# Changes to an antibody Fv against a YcgL domain

The target was YcgL domain-containing protein P873_08430 from Xanthomonadales, possibly just one domain of it.

Target sequence: MQAFVYKSLRRQGSYLYLARRDDFSTVPEPVLAPLGRLEFVLEFALTADRRLAQADPAVVRRNLTDRGFHLQVPPTMPDPMVDG

Starting Fv, with each chain numbered sequentially: VH: QVQLVESGGGVVQPGRSLRLSCAASGFTFSSYEMHWVRQTPDRGLEWVAIILDGGDEAFYADSVKGRFTISRDNYKNTLYLQMNSLRAEDTAVYFCARDLLTDSGGDFFDYWGQGTLVTVSS VL: DIQMTQSPSTLSASVGDRVTITCRASQSISNYLAWYQQKPGKAPKLLIYKASTLYTGVPSRFSGSGSGTEFTLTISGLQPDDFVTYYCLQSRVGSTFGQGTKVEIK

Predicted structure:
């Protein structure tokens, strides 16, 4: 499936993924309103073997299939080599 | 009083380059996102590009992506548009515009310059 | 891209009339809609932002309404200086202007 990625200019580090380009009809207003202006970043194929730097691709695929969108917020992921 | 003054427009041949400048005064330039917008009689107003207040991120309309580069010098209070590989359809009046800062959504342009004319013709 | 369609393209009216201009978005843009006025040979001026918020210094005869995909600009009691061109702008994703509406004296 294809994923269309938008960067929030207001909430730095937040990205919105859509299943259809520019189709915000499936995104609830409480999700959209805090994001402010969006800018299109890229389109990519979300295949079964796709890796994502800051998200679980299976979760993203499920959300896009079930809701039509996925919201990615800034990660606070510990470095396993340091925290371990 | 907020002022934006564009310069650098002129007549150039297709395939050539031109650099526009926008001198800003009357506000804290480094705190504002800035835009370029262009206008023709037949296509009306077209947004061209945005640059964030630090100058480290920029976004472009598809029609100019890869050919135009927006940049800023926050010490000189100046916004720039480098236009490469110019085409006839780039002929327009080019405006710089200041983003209206809002906490709750969308970016809108409250102050505009007077515009500078770019003509791309043989 | 999100397309913006203004209607009508041209509107004939008299001083004192109430007129409405409509803008339609191809996708929902919530309230990320602005209205601009442009006099010939001048840069556009912001009238309304966030669909219905009047910009500082703009006369109260201008008002905006709408949300989602349909928006209106209303001018109550046209003045001689209002017979110019009006544009809507969406800023939900990037920025896209409508094609403009020219208000002409009847």
């Amino acid at each position: 499936m294809q994923a269309f990625v938008y960067k929030s200019l207001r909430r730095q580090g937040s990205y919105l993924y859509l299943a259809r380009r520019d189709d915000f009809s499936t995104v609830p207003e409480p999700v959209l309103a805090p994001l402010g202006r969006l800018e299109f970043v890229l389109e990519f194929a979300l295949t079964a073997d796709r890796r994502l730097a800051q998200a679980d691709p299976a979760v993203v695929r499920r959300n896009l299939t079930d809701r039509g969108f996925h919201l990615q917020v800034p990660p606070t992921m510990p470095d396993p080599m340091v925290d371990g | 009083q907020v002022q934006l003054v564009e310069s650098g427009g002129g007549v150039v041949q297709p395939g050539r380059s031109l650099r526009l400048s926008c001198a800003a005064s009357g506000f804290t330039f480094s705190s504002y996102e800035m835009h370029w917008v262009r206008q023709t009689p037949d296509r009306g107003l077209e947004w061209v590009a945005i640059i964030l207040d630090g100058g480290d991120e920029a976004f472009y309309a598809d029609s100019v992506k890869g050919r135009f580069t927006i940049s800023r010098d926050n010490y000189k209070n100046t916004l720039y548009l480098q236009m490469n590989s110019l085409r006839a359809e780039d002929t327009a009046v080019y405006f710089c515009a200041r983003d209206l800062l809002t906490d709750s959504g969308g970016d809108f342009f409250d102050y505009w310059g007077q515009g500078t004319l770019v003509t791309v013709s043989s | 891209d999100i397309q913006m369609t203004q209607s009508p393209s041209t509107l004939s009216a008299s001083v004192g009339d109430r007129v409405t201009i409509t803008c339609r978005a191809s996708q929902s843009i919530s309230n990320y809609l602005a209205w601009y006025q442009q006099k010939p040979g001048k840069a556009p001026k912001l009238l309304i932002y966030k669909a219905s918020t009047l910009y500082t210094g703009v006369p109260s005869r201008f008002s905006g309404s709408g949300s989602g995909t349909e928006f209106t600009l209303t001018i109550s009691g046209l003045q001689p200086d209002d017979f110019v061109t009006y544009y809507c702008l969406q800023s939900r994703v990037g920025s896209t202007f409508g094609q403009g509406t020219k208000v002409e004296i009847k």

All structures and binding outcomes here were predicted computationally, and none was measured in an assay.

## The heavy loops and light CDR-L3

Round 1 introduced heavy D103->L/light S91->G, and the binder was predicted to bind less readily. Heavy D103 in CDR-H3 had grazed target R10, and light S91 in CDR-L3 had grazed target R37. The variant had no reliable pose. Losing an acid near an arginine, or loosening a loop with glycine, could each have hurt.

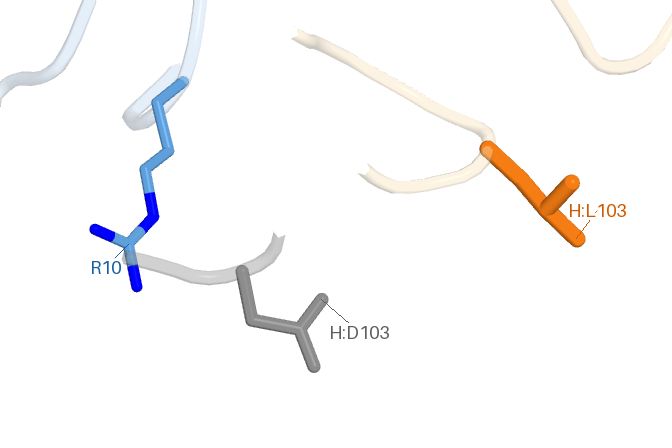
Heavy D103->L near target R10, with the variant laid onto the earlier pose (old side chain gray, new one orange, target residues blue). Throughout, dashed lines are the polar contacts of just the one model drawn; a bond that most other predictions lack is treated as absent in the text.

Round 2 altered the binder by heavy E57->D/light S95->D, which loosened its predicted grip. Heavy E57 in CDR-H2 had formed a salt bridge with target K7, and light S95 in CDR-L3 a hydrogen bond with target R37. Aspartate may have been too short to reach K7, but the pose was uncertain and the two changes could not be separated.

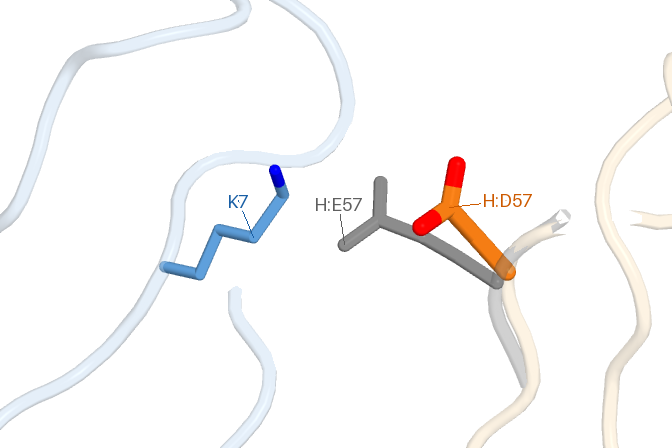
Heavy E57->D beside target K7, with the variant laid onto the earlier pose.

In round 3, modeling suggested that heavy F59->Y/light S95->W cost the binder much of its affinity. Heavy F59 in CDR-H2 had rested against target L9 and E39. The changes added a hydroxyl to that ring and replaced a small hydrogen-bonding serine with a bulky indole. Crowding was plausible, though no dependable pose emerged to show it.

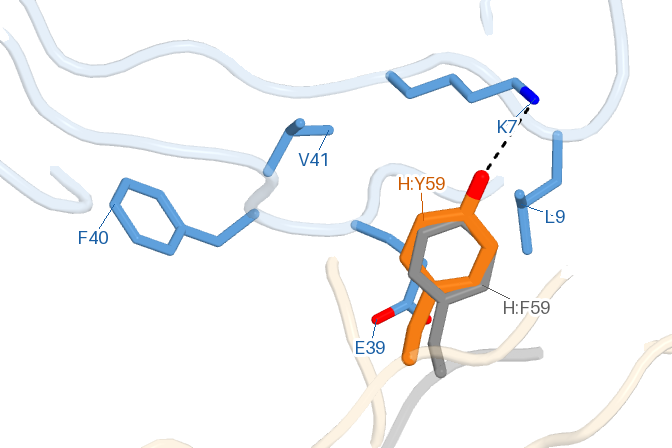
Heavy F59->Y with target K7, L9, E39, F40 and V41.

Relative to the template, still the starting design, round 4's heavy F59->H/light S95->Y was predicted to bind worse. Heavy H59 kept the contacts with target L9 and E39, while light Y95 both hydrogen-bonded to target R37 and lay against it. R37 gained salt bridges to heavy E33 and D99 but lost its hydrogen bond to the light G94 backbone. These contacts did not clearly explain the decline, although histidine may have been a poorer partner for leucine.

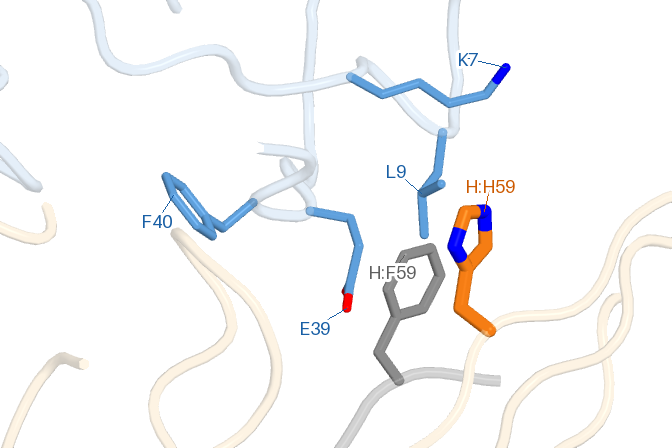
Heavy F59->H with target K7, L9, E39 and F40.

With light V93->W in round 5, the modeled association deteriorated sharply. This CDR-L3 valine had nestled against target Y6, F24 and L38, a hydrophobic patch well suited to a compact branched side chain. Tryptophan was probably too large for the space, and the variant could not be placed with confidence.

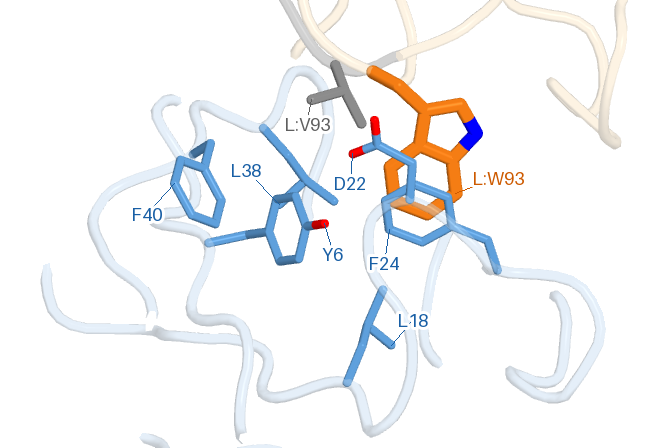
Light V93->W, laid onto the earlier pose, among target Y6, L18, D22, F24, L38 and F40.

Round 6 made the change heavy D107->T, and the binder was predicted to bind more readily. Both the old and the new CDR-H3 residue lay against target R37, so the contacts did not explain the gain. Aspartate had formed no salt bridge there, and neutral threonine may have been easier to shield from water. This variant became the template.

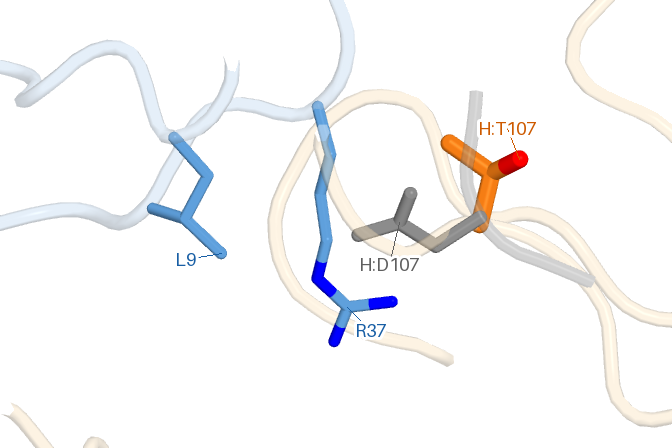
Heavy D107->T with target L9 and R37.

Round 7 altered the binder by heavy F59->L, and its computed grip was greatly weakened. In the template, the phenyl ring lay against target K7, L9 and E39, whereas the leucine variant had no trustworthy pose. Hydrophobicity alone seemed insufficient. Together with the tyrosine and histidine variants, this suggested a preference for a flat, nonpolar ring.

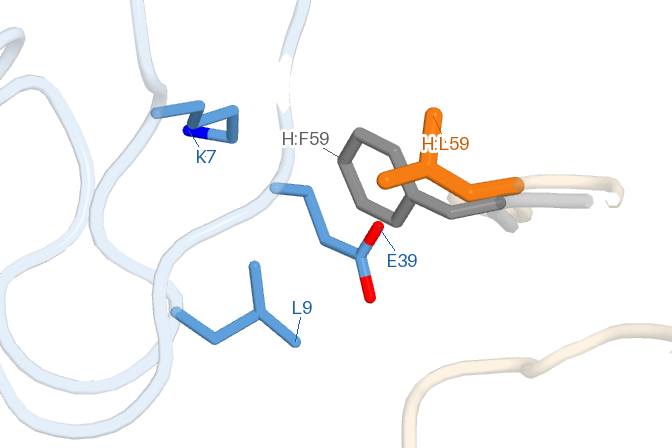
Heavy F59->L, laid onto the earlier pose, with target K7, L9 and E39.

## Around target R37 and R10

In round 8, modeling suggested that the binder roughly retained its affinity upon heavy G106->Q. The glycine backbone in CDR-H3 had hydrogen-bonded to target R37, while glutamine made no lasting contact. Heavy G105 and T107 formed hydrogen bonds with R37 instead, perhaps compensating. Heavy D62 also gained a salt bridge to target R21, and light R92 left target F24. The change was not kept.

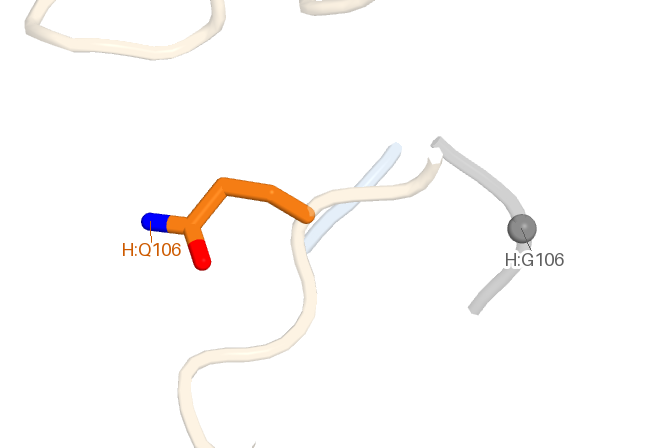
Heavy G106->Q, with the old binder laid onto the new pose and no target residue close enough to be drawn.

Compared with the template, round 9's light R92->T was expected to bind worse. This CDR-L3 arginine had lain along target F24 and L38 and hydrogen-bonded to the backbone of target G36. Threonine kept only the backbone-to-backbone bond with L38, presumably lacking the reach for the rest. Light I2 and Q27 also came away from target D22, and new polar contacts from heavy D62 and T107 evidently did not make up the loss.

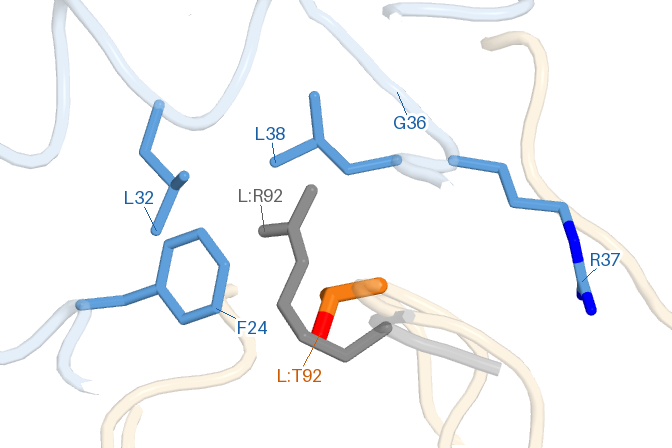
Light R92->T with target F24, L32, G36, R37 and L38.

With light S91->W in round 10, the predicted association weakened. Tryptophan pressed against target R37, which serine had only brushed, and heavy D99 gained a salt bridge to that arginine. However, light G94 lost its backbone hydrogen bond to R37, and light R92 lost contact with target F24. The ring may have won its contact by disturbing the rest of CDR-L3.

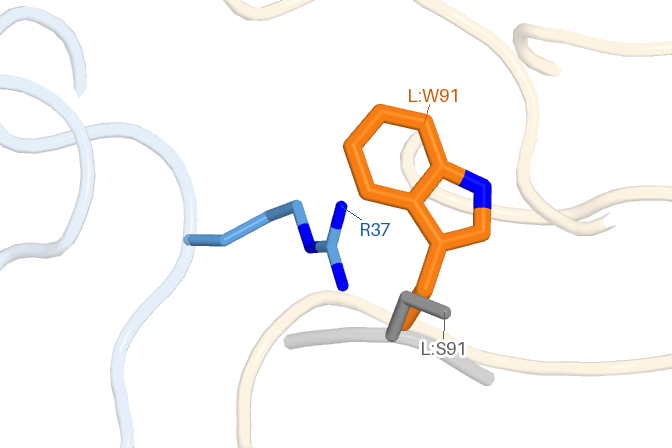
Light S91->W beside target R37.

Round 11 brought in heavy D99->N/heavy G105->E, both in CDR-H3, and the binder was expected to bind more readily. Heavy G105 had only skimmed target L9, R10 and R37, but glutamate formed a salt bridge with R10. Heavy N99 just reached R37, where aspartate had made no stable contact.

Elsewhere, heavy E33 paired with target R37, heavy D62 paired with target R21, and heavy K65 hydrogen-bonded to the target V41 backbone. Losses included the heavy D103 backbone bond to R10 and the packing of heavy T107 on R37. The new charge pairs offered a plausible explanation, though neither change was tested alone. Both entered the template.

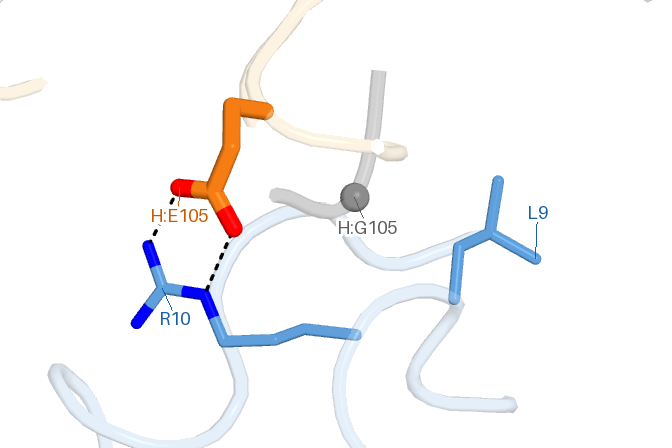
Heavy G105->E with target L9 and R10.

Round 12 altered the binder by heavy E105->G/light S91->N, loosening its modeled grip considerably. Returning to glycine removed the salt bridge with target R10, while light N91, like serine, hardly reached target R37. The pose shifted, and the bonds from heavy E33 to R37 and heavy K65 to target V41 disappeared. This fitted a useful role for heavy E105, but asparagine could also have been responsible.

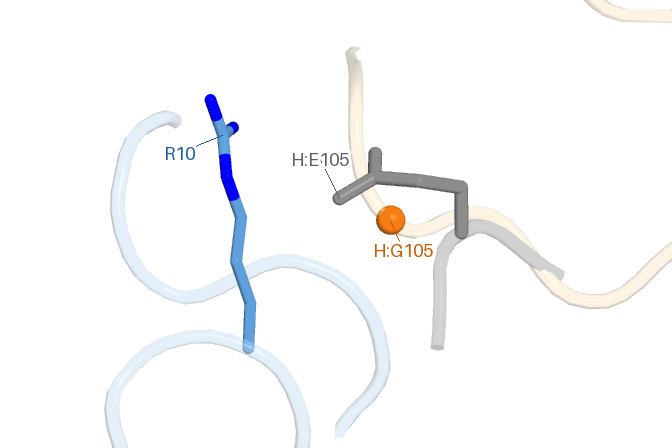
Heavy E105->G near target R10.

In round 13, modeling suggested a large loss of affinity upon light S91->N/light S95->T. Light 91 remained at the fringe of target R37, and light 95, by now without a stable target contact, gained none. Yet the pose moved, separating heavy S104 from target L9 and breaking the heavy G106 backbone bond to R37. Both shifted variants carried light N91, which suggested an indirect effect on loop arrangement without isolating it.

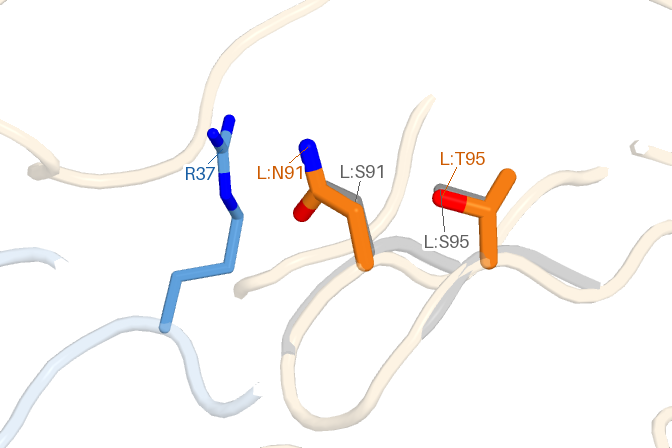
Light S91->N/light S95->T with target R37.

## Heavy CDR-H2 and its neighbors

Relative to the template, round 14's heavy I50->T/light S95->T was predicted to bind better. Heavy I50 in CDR-H2 had lightly touched target L9, R37 and E39, and threonine brushed only R37. Light T95 again made no lasting contact, and the heavy G106 bond to R37 was lost, so the contacts left the gain unexplained. A smaller, polar residue at heavy 50 may have suited the charged surroundings. Both changes were carried forward, and the result made light N91 the likelier culprit in round 13.

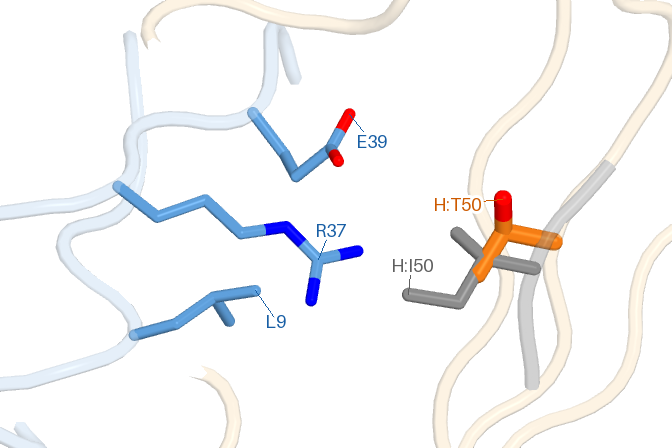
Heavy I50->T with target L9, R37 and E39.

With heavy E57->I in round 15, the computed association deteriorated markedly. Glutamate had both lain along target K7 and formed a salt bridge with it, while isoleucine scarcely touched the lysine. Taken with the earlier aspartate variant, this suggested that the position needed both negative charge and reach.

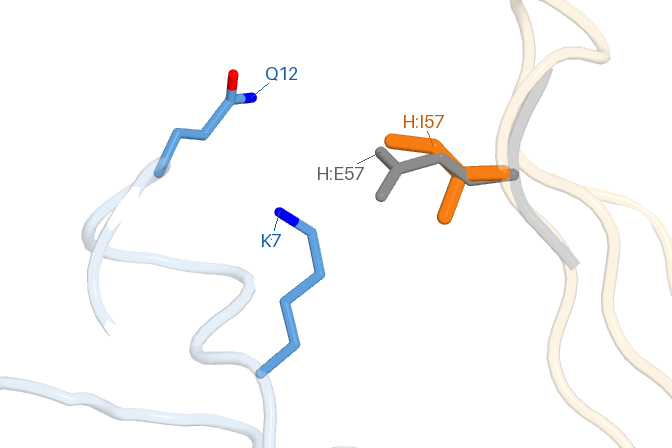
Heavy E57->I with target K7 and Q12.

Round 16 introduced heavy T50->Q/heavy G106->W, and the binder was predicted to bind far less readily. Heavy Q50 gained a hydrogen bond to target R37, as did the heavy S104 backbone, while heavy W106 stayed as marginal to R37 as glycine had been. The added bonds did not account for the decline. Either larger side chain may have strained the loops around the arginine.

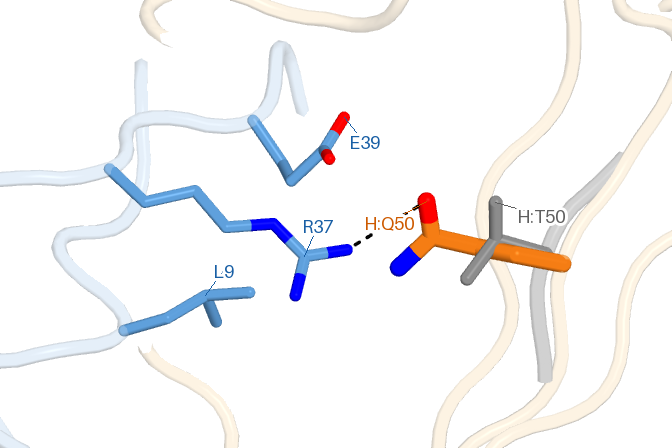
Heavy T50->Q with target L9, R37 and E39.

## What this target wants from a binder

The best design came from round 14 and carried heavy I50->T/heavy D99->N/heavy G105->E/heavy D107->T/light S95->T. It was predicted to bind far better than the start, with a confidently modeled interface.

Final sequence: VH: QVQLVESGGGVVQPGRSLRLSCAASGFTFSSYEMHWVRQTPDRGLEWVATILDGGDEAFYADSVKGRFTISRDNYKNTLYLQMNSLRAEDTAVYFCARNLLTDSEGTFFDYWGQGTLVTVSS VL: DIQMTQSPSTLSASVGDRVTITCRASQSISNYLAWYQQKPGKAPKLLIYKASTLYTGVPSRFSGSGSGTEFTLTISGLQPDDFVTYYCLQSRVGTTFGQGTKVEIK

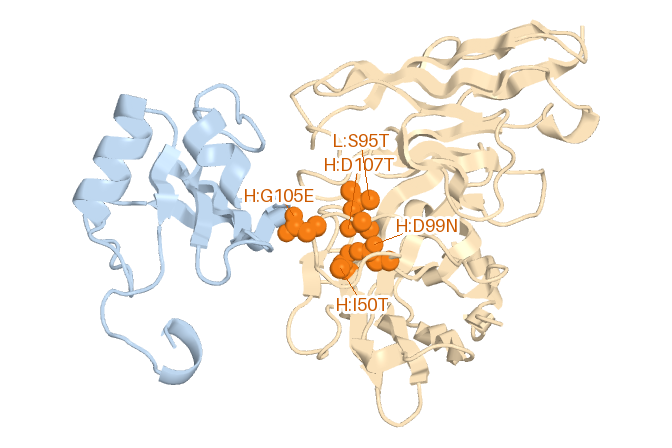
The whole final complex, with the target pale blue, the binder pale orange and side chains that differ from the start as orange spheres.

The predictions favored acids placed to reach the target's basic residues: heavy E57 for K7, heavy E105 for R10, heavy E33 for R37 and heavy framework D62 for R21. The case for heavy E57 was the most direct, while heavy E33 and D62 were never varied. Nearby charge was not always useful, since heavy 107 did better as threonine, which hydrogen-bonded to target R37 in the final model.

For packing, the models favored phenylalanine at heavy 59 against target L9 and E39, and compact valine at light 93 against target Y6, F24 and L38. They also favored a long arginine at light 92, which ended up on target L32 and in a salt bridge with target E29. The backbones of light R92 and G94 both hydrogen-bonded to the target L38 backbone.

Around target R37, the predictions favored small polar residues, with serine at light 91 and threonine at heavy 50 and light 95, although the two threonines entered the template together and neither was tested alone. The models argued against bulky aromatics in CDR-L3, replacing heavy F59 or E57, and shortening light R92. Extra contacts with R37 were not enough to improve predicted binding.